# Minibinder interface with a Chloroflexota deazaflavin-dependent oxidoreductase

The target was a nitroreductase family deazaflavin-dependent oxidoreductase from a Chloroflexota bacterium: MRIWASRRRVRRRPCCSSSPMANPFAKSRLFHKLANYSGPPAFFRVLPLPRGFALLTVTGRKTGRRRRRPIRAIRDGTTLYAVAILGAQSDWLRNLRADPKAQARLGIRTRGITLREITDEAEREEAEQLYVETIVPYDYFDVPVVDWTWPSPSRIRKSHREWLERGTLVALELE

The starting design was a 75-residue minibinder: DDPLLKLLESMVRSLKELAEAKKDKNKDISEFYTAMAQIFEEAIKAVPSVSDEERKEVEEEMEEYFRLMFEFVLQ

Backbone model:
């Protein structure tokens, strides 16, 4: 996963090769193209982002340049809950920890956001439950690209639980 | 005449037909096609707000994704 996740294209073998659900993408140029994509496609720049996803714009901590990244961001009131799948090594999270004010495009509108670390355990549990139980249409596209698996509701929830277990859940407060 | 709108509408129509064809044969594939159609239906709502400057780039990218989706369906 780490090799795959860092470039989306470098994973050479699934950890379990015999599952019927694991193989439909092995021959698909569609998902190989998506797995090899390293930046937001043009339609994410100009068309509305799907429900449950945001285009995050942060300041690069080393270069000072603006960096854009689509993330899964589940909204509860004025809070977005998102997972940095690589945890503390995620570039967008490291940039936000260095400068917690950023922008997020939701649908067609760009809004200011501020990073908030989740320190209350009850909030964490409720946010994790919301993150896993919410399924949006784009999850059927995102989960196969990230986890190289065929999507079903149960597999999508499993992927999101795995992301929470290995990654870092944070809050992004909408302005 | 809006080529981006025509492309997206063709994609939605094709995906809905594929979902229906698979509905009783493979529910997971049918749900996959349904989800994809829903994504493109939302994109159709934003077509009027896409600038003329950006339309060609978006059309070319969507044509590539449509062609790859067609390949996926046929395998």
């Amino acid at each position: 996963m780490r090799i795959w996740a860092s470039r989306r294209r470098v994973r050479r073998r699934p950890c379990c090769s015999s599952s019927p659900m694991a193989n439909p993408f092995a021959k698909s140029r569609l998902f190989h193209k998506l797995a090899n994509y390293s930046g937001p496609p043009a339609f994410f720049r100009v068309l509305p982002l799907p429900r449950g996803f945001a285009l995050l714009t942060v300041t690069g901590r080393k270069t000072g340049r603006r960096r854009r990244r689509p993330i899964r961001a589940i909204r509860d009131g004025t809070t977005l809950y998102a997972v940095a799948i690589l945890g503390a090594q995620s570039d967008w999270l490291r940039n936000l920890r260095a400068d917690p004010k950023a922008q997020a495009r939701l649908g067609i509108r760009t809004r200011g956001i501020t990073l908030r670390e989740i320190t209350d355990e009850a909030e964490r549990e409720e946010a994790e439950q919301l993150y896993v139980e919410t399924i949006v249409p784009y999850d059927y596209f995102d989960v196969p690209v990230v986890d190289w698996t065929w999507p079903s509701p149960s597999r999508i929830r499993k992927s999101h639980r795995e992301w929470l277990e290995r990654g870092t859940l944070v809050a992004l407060e909408l302005e | 005449d809006d080529p981006l709108l025509k492309l997206l509408e063709s994609m939605v129509r094709s995906l809905k037909e594929l979902a229906e064809a698979k509905k009783d044969k493979n529910k997971d594939i049918s749900e996959f096609y349904t989800a994809m159609a829903q994504i493109f239906e939302e994109a159709i709502k934003a077509v009027p707000s896409v600038s003329d400057e950006e339309r060609k780039e978006v059309e070319e990218e969507m044509e590539e994704y449509f062609r790859l989706m067609f390949e996926f369906v046929l395998q």

The binder met a largely hydrophobic site with its second and third helices. Helix 2 lay along target Pro137, Tyr138, Tyr140, Phe141 and Trp150. Helix 3 ran from target Val46 and Phe43 past Leu30 to Phe25, with the target's basic Arg45, Lys33 and Arg29 alongside.

All structures and binding effects here are computed estimates that would need experimental confirmation. Each variant was built on, and compared with, the baseline, meaning the best design up to that point.

## Helix 3 and the preceding loop

According to the prediction, the Val50→Trp/Glu61→Tyr/Glu71→His variant bound the target far worse than the baseline. In the starting binder, Val50 had only grazed target Val46 and Leu47, Glu61 had hydrogen-bonded to the backbone of target Ala42 and Phe43, and Glu71 had formed a salt bridge with target Arg29. The variant had no reliable pose. Losing the carboxylate at 61 was a plausible cause, but the mutations could not be separated, and none was kept.

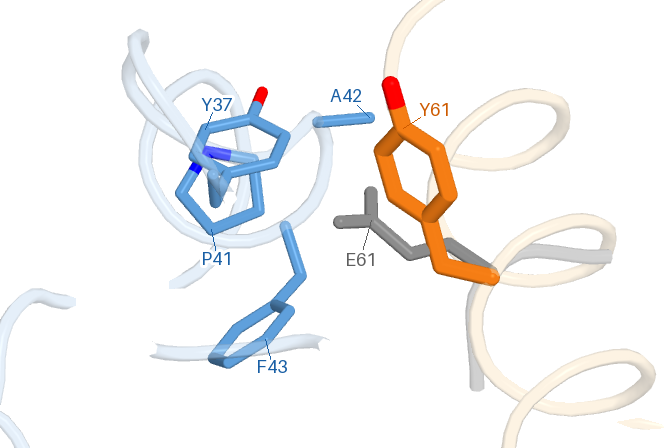
Glu61→Tyr laid onto the earlier pose near target Tyr37, Pro41, Ala42 and Phe43, with the old side chain in gray, the new one in orange and target residues in blue. Dashes in these pictures mark polar contacts in a single prediction; the description keeps to bonds found in a majority of the models.

Once Glu71→Arg was made, the predicted interaction with the target stayed about as strong as in the baseline. The salt bridge to target Arg29 disappeared, and the arginine found no steady partner. The pose shifted, with binder Glu61 gaining a salt bridge to target Lys33 and binder Glu64 a hydrogen bond to target Ser28. Either the original bridge contributed little or these contacts made up for it. The baseline was unchanged.

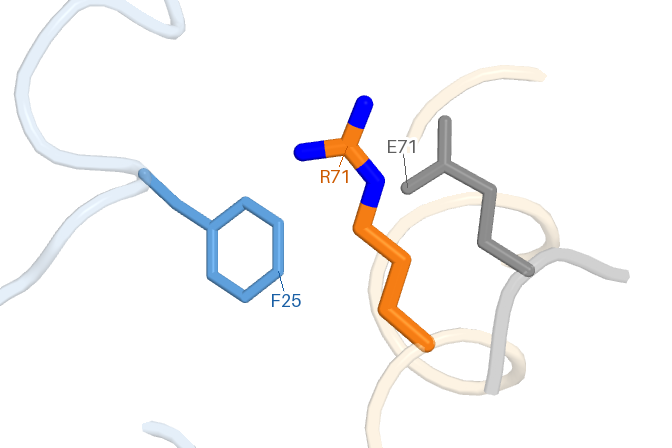
Glu71→Arg near target Phe25, with the old binder laid onto the new pose.

## The hydrophobic faces of helices 2 and 3

The Ile39→Asp/Leu68→Asp/Met69→Asp variant, modelled with the target, was seemingly a weaker binder and was dropped. Binder Ile39 had packed against target Pro137 and Tyr138, and binder Leu68 against target Arg29, Leu30 and Lys33, while binder Met69 had just brushed target Leu30. No dependable pose emerged. Burying carboxylates against nonpolar surfaces costs them their hydration, which probably hurt here, though no single aspartate could be blamed.

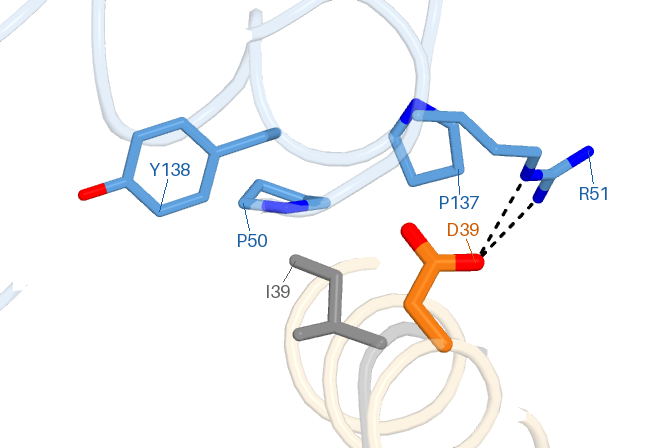
Ile39→Asp with target Pro50, Arg51, Pro137 and Tyr138.

In the presence of Val58→Tyr, predicted binding appeared diminished. The binder's valine had rested on target Val46 and Leu47, whereas the tyrosine variant could not be placed with confidence. A large ring with a polar tip may have been too much for a spot that suited a compact aliphatic group. Val58 stayed.

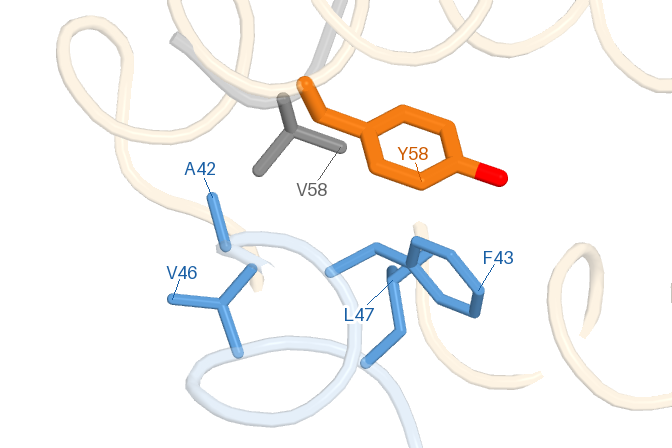
Val58→Tyr laid onto the earlier pose beside target Ala42, Phe43, Val46 and Leu47.

## The C-terminal end of helix 3

In terms of predicted binding, Glu71→Gln left the binder roughly on par with the baseline and was not adopted. The neutral amide gave up the salt bridge to target Arg29 and made no lasting contact, while binder Val58 moved from target Val46 to Ala42 and Phe43. With acidic, basic and neutral residues performing alike at 71, charge there seemed unimportant.

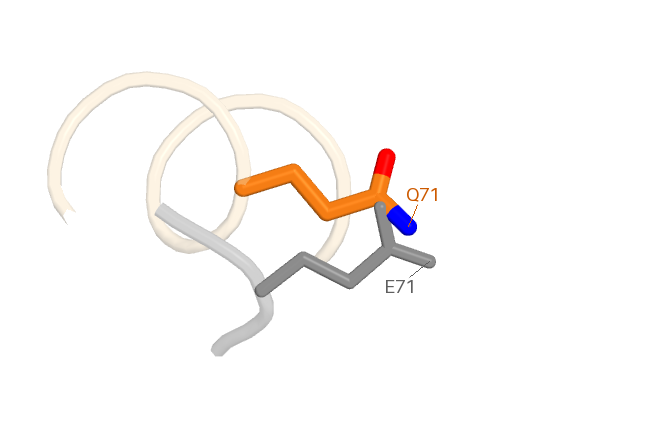
Glu71→Gln, with the old binder laid onto the new pose and no target residue close enough to be drawn.

Applied to this binder, Phe72→Val was predicted to be beneficial and became the new baseline. The phenylalanine had touched target Phe25, Ser28, Phe31 and Trp150, whereas the valine packed on target Phe25 and Leu30. Elsewhere, binder Asp28 gained contact with target Trp150 as binder Phe32 lost it, and binder Glu64 formed a salt bridge with target Lys33. The smaller side chain perhaps let the helices settle better against this aromatic patch.

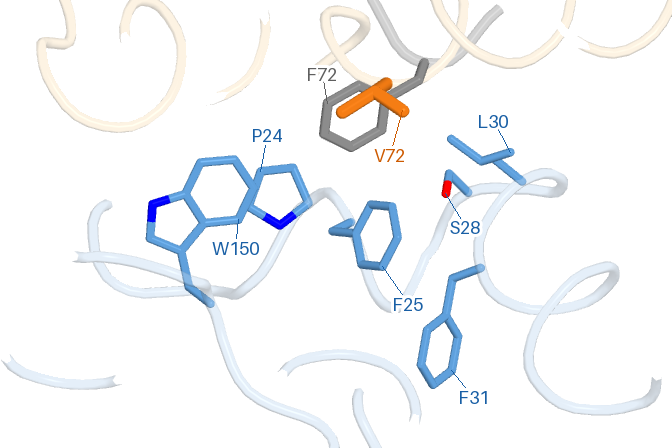
Phe72→Val among target Pro24, Phe25, Ser28, Leu30, Phe31 and Trp150.

## Polar contacts on both helices

The prediction had the Glu61→Pro variant binding far worse than the baseline, and it was discarded. The binder's glutamate had packed against target Ala42 and Phe43 and hydrogen-bonded to their backbone. With proline, no credible pose was found. Proline cannot supply those side-chain hydrogen bonds and also tends to break a helix, so both effects may have contributed.

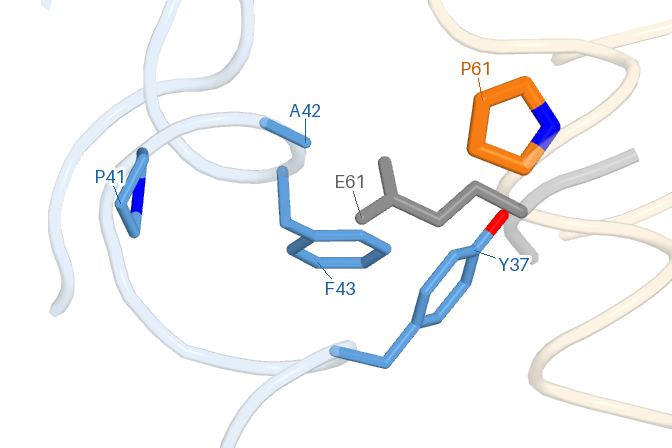
Glu61→Pro beside target Tyr37, Pro41, Ala42 and Phe43.

With Glu31→Met in place, the modelled interaction was undermined, so the glutamate was retained. On binder helix 2, Glu31 had packed against target Tyr140 and hydrogen-bonded to it. The methionine lay against target Pro153 instead, and the salt bridge from binder Glu64 to target Lys33 was also lost. The new nonpolar contact apparently did not repay the polar ones.

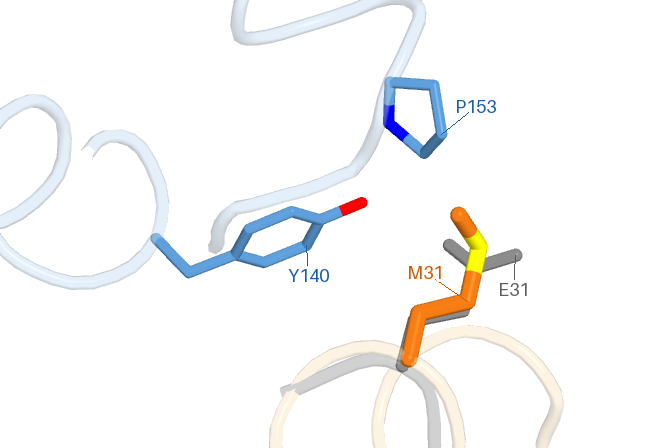
Glu31→Met with target Tyr140 and Pro153.

## Helix 3 over target Phe43 and Leu30

Modelled in the complex, the Tyr65→Phe variant seemed a stronger binder and was carried forward. The binder's tyrosine had contacted target Leu30, Lys33, Pro41 and Phe43. The phenylalanine kept these except Lys33 and also reached target Phe141. Removing the hydroxyl probably let the ring sit more comfortably in nonpolar surroundings. Nearby, binder Glu61 lost its hydrogen bond to target Ala42 but gained a salt bridge with target Arg45.

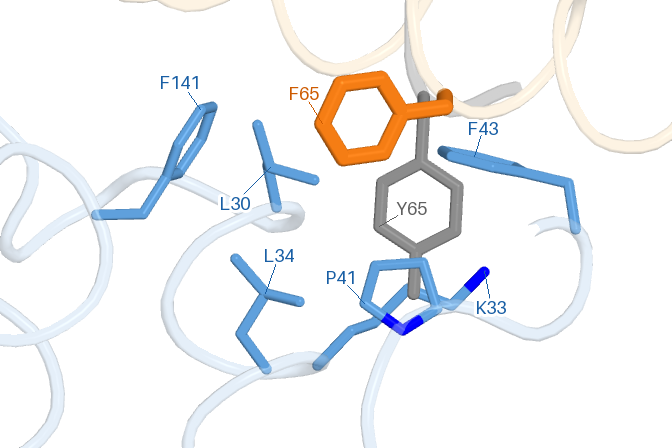
Tyr65→Phe among target Leu30, Lys33, Leu34, Pro41, Phe43 and Phe141.

With Met62→Ala, computed binding appeared greatly diminished, and the methionine stayed. Its long, flexible side chain had packed on target Phe43, which alanine scarcely reached. The salt bridges from binder Glu54 and Glu61 to target Arg45 disappeared too. The truncation probably left a gap beside Phe43 and loosened this stretch of the interface.

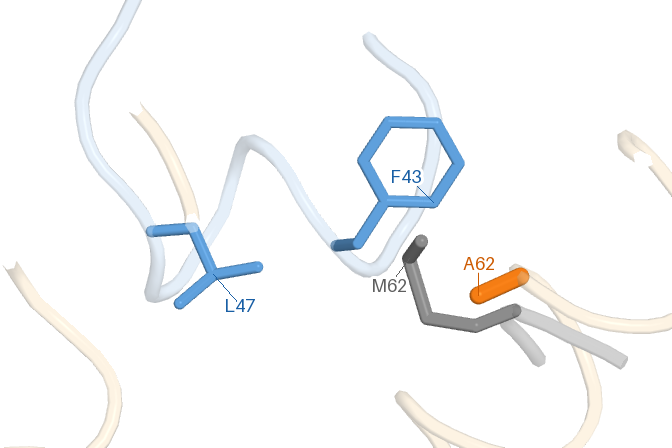
Met62→Ala near target Phe43 and Leu47.

## The target's aromatic patch and the contacts along helix 2

By the same modelling, Leu68→Phe made the binder inferior to the baseline and was not kept. The leucine had lain against target Arg29, Leu30 and Lys33, while the phenylalanine met target Phe25 and Ser28 in a shifted pose. Binder Phe32 lost target Phe31 and Phe141, and binder Asp28 lost target Trp150. In this background, accommodating the ring seemingly came at the expense of packing on helix 2.

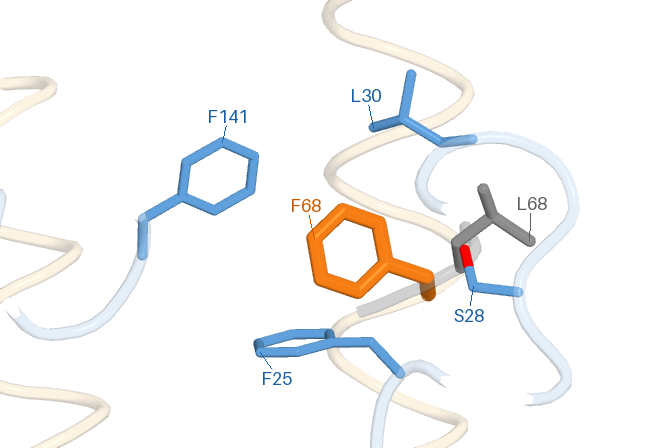
Leu68→Phe with target Phe25, Ser28, Leu30 and Phe141, the old binder laid onto the new pose.

Together, Ile39→Val/Ala46→Gly/Leu68→Phe were predicted to be highly beneficial and gave the new baseline. Binder Val39 kept the isoleucine's contacts with target Pro137, Tyr138 and Phe141, while binder Gly46 only skimmed target Leu47 and Pro48, where the alanine had packed on Pro48. The pose shifted, and binder Phe68 now nestled among target Phe25, Phe31, Phe141, Pro144, Val145 and Trp148.

Since Leu68→Phe alone had been unfavorable, the gain depended on one or both accompanying mutations. Trimming helix 2 may have allowed an orientation in which the ring could enter this hydrophobic pocket, but the separate roles of Val39 and Gly46 were not resolved.

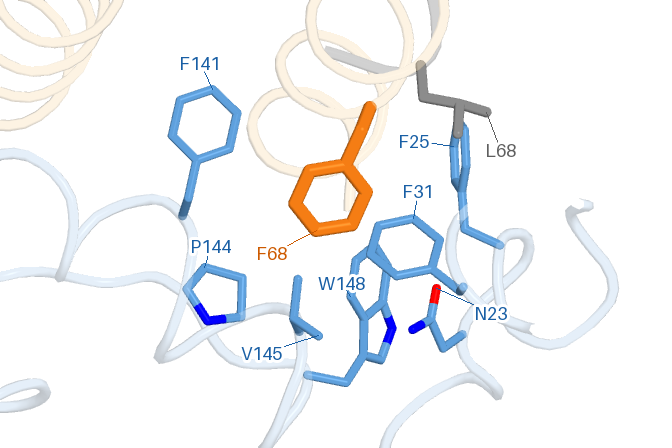
Leu68→Phe in the combined variant among target Asn23, Phe25, Phe31, Phe141, Pro144, Val145 and Trp148, with the old binder laid onto the new pose.

According to the prediction, the Ile29→Lys variant bound far worse than the baseline, and it was set aside. Both side chains packed on target Trp150, although the variant lost the contacts of binder Glu64 with target Phe25 and binder Phe68 with target Val145. These modest changes did not explain the size of the drop. A branched hydrocarbon may simply have covered the indole better than a flexible, charged chain.

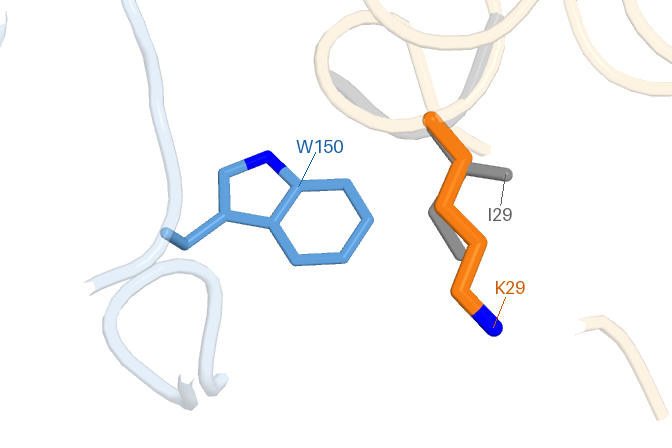
Ile29→Lys against target Trp150, with the old binder laid onto the new pose.

## Helix 3 beside target Ala42 and Arg45

Once Val58→Thr was made, the predicted interaction weakened, so valine was retained. In this baseline the valine packed on target Ala42, whereas the threonine lay against target Val46 and Leu47. Binder Val39 also lost target Phe141, and binder Phe32 lost target Pro151. Threonine is close to valine in shape, so its hydroxyl was the likely liability. Together with the tyrosine result, this suggested that position 58 preferred a small, nonpolar residue.

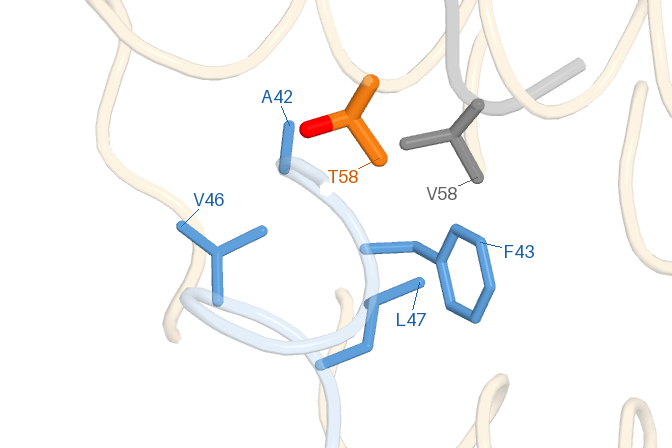
Val58→Thr beside target Ala42, Phe43, Val46 and Leu47.

The Glu57→Lys variant was seemingly a weaker binder in the model and was not adopted. The binder's glutamate had formed salt bridges with target Lys33 and Arg45, while the lysine kept only the packing on target Ala42. The pose shifted, and binder Phe68 lost target Val145. Placing a positive charge between basic target residues probably turned attraction into repulsion.

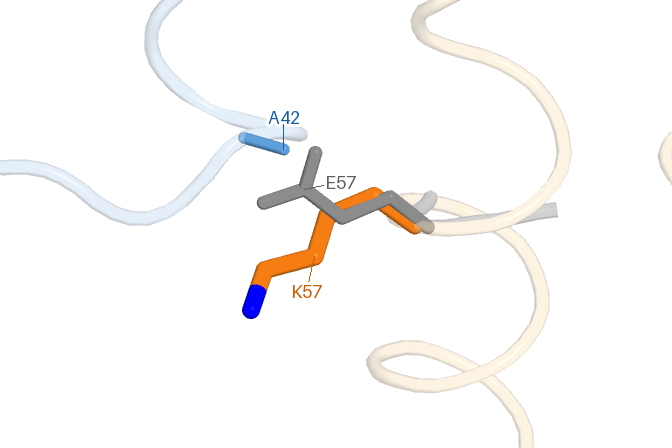
Glu57→Lys near target Ala42, with the old binder laid onto the new pose.

## The final design and the preferences of the site

The best design carried Ile39→Val/Ala46→Gly/Tyr65→Phe/Leu68→Phe/Phe72→Val. It was predicted to bind far better than the starting design, with a confidently modelled interface.

Its sequence was: DDPLLKLLESMVRSLKELAEAKKDKNKDISEFYTAMAQVFEEAIKGVPSVSDEERKEVEEEMEEFFRFMFEVVLQ

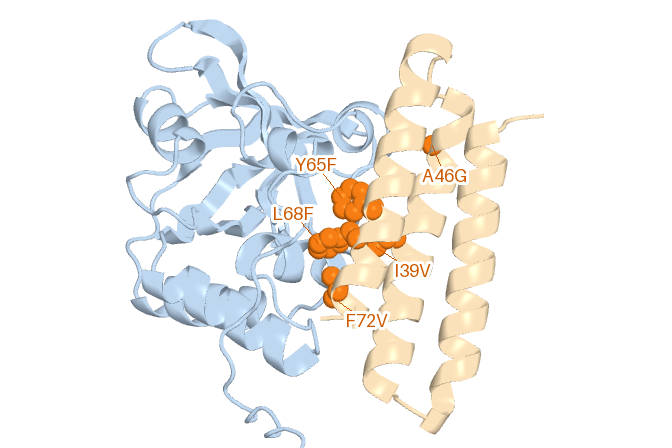
The whole final complex, with the target in pale blue, the binder in pale orange and side chains that differ from the start as orange spheres.

The predictions favored a hydrophobic binder face with closely matched side-chain sizes. On helix 3, this meant compact valines at 58 and 72, a long nonpolar Met62 on target Phe43, and a hydroxyl-free Phe65 reaching target Phe141. Phe68 filled the target's pocket around Phe31, Val145 and Trp148, but was favored only in the variant that also carried Val39 and Gly46. On helix 2, Ile29 and Phe32 covered target Trp150, and Val39 lay against target Pro137, Tyr138 and Phe141.

Beside this core, the models favored acidic binder residues at 57 and 61, facing target Lys33, Arg45 and the backbone of Ala42 and Phe43. Glutamate was also preferred to methionine at 31 when tested, while charge at 71 mattered little. The predictions argued against lysine at 29 or 57, bulk or polarity at 58, proline at 61, truncation at 62, and a set of aspartates across the hydrophobic face.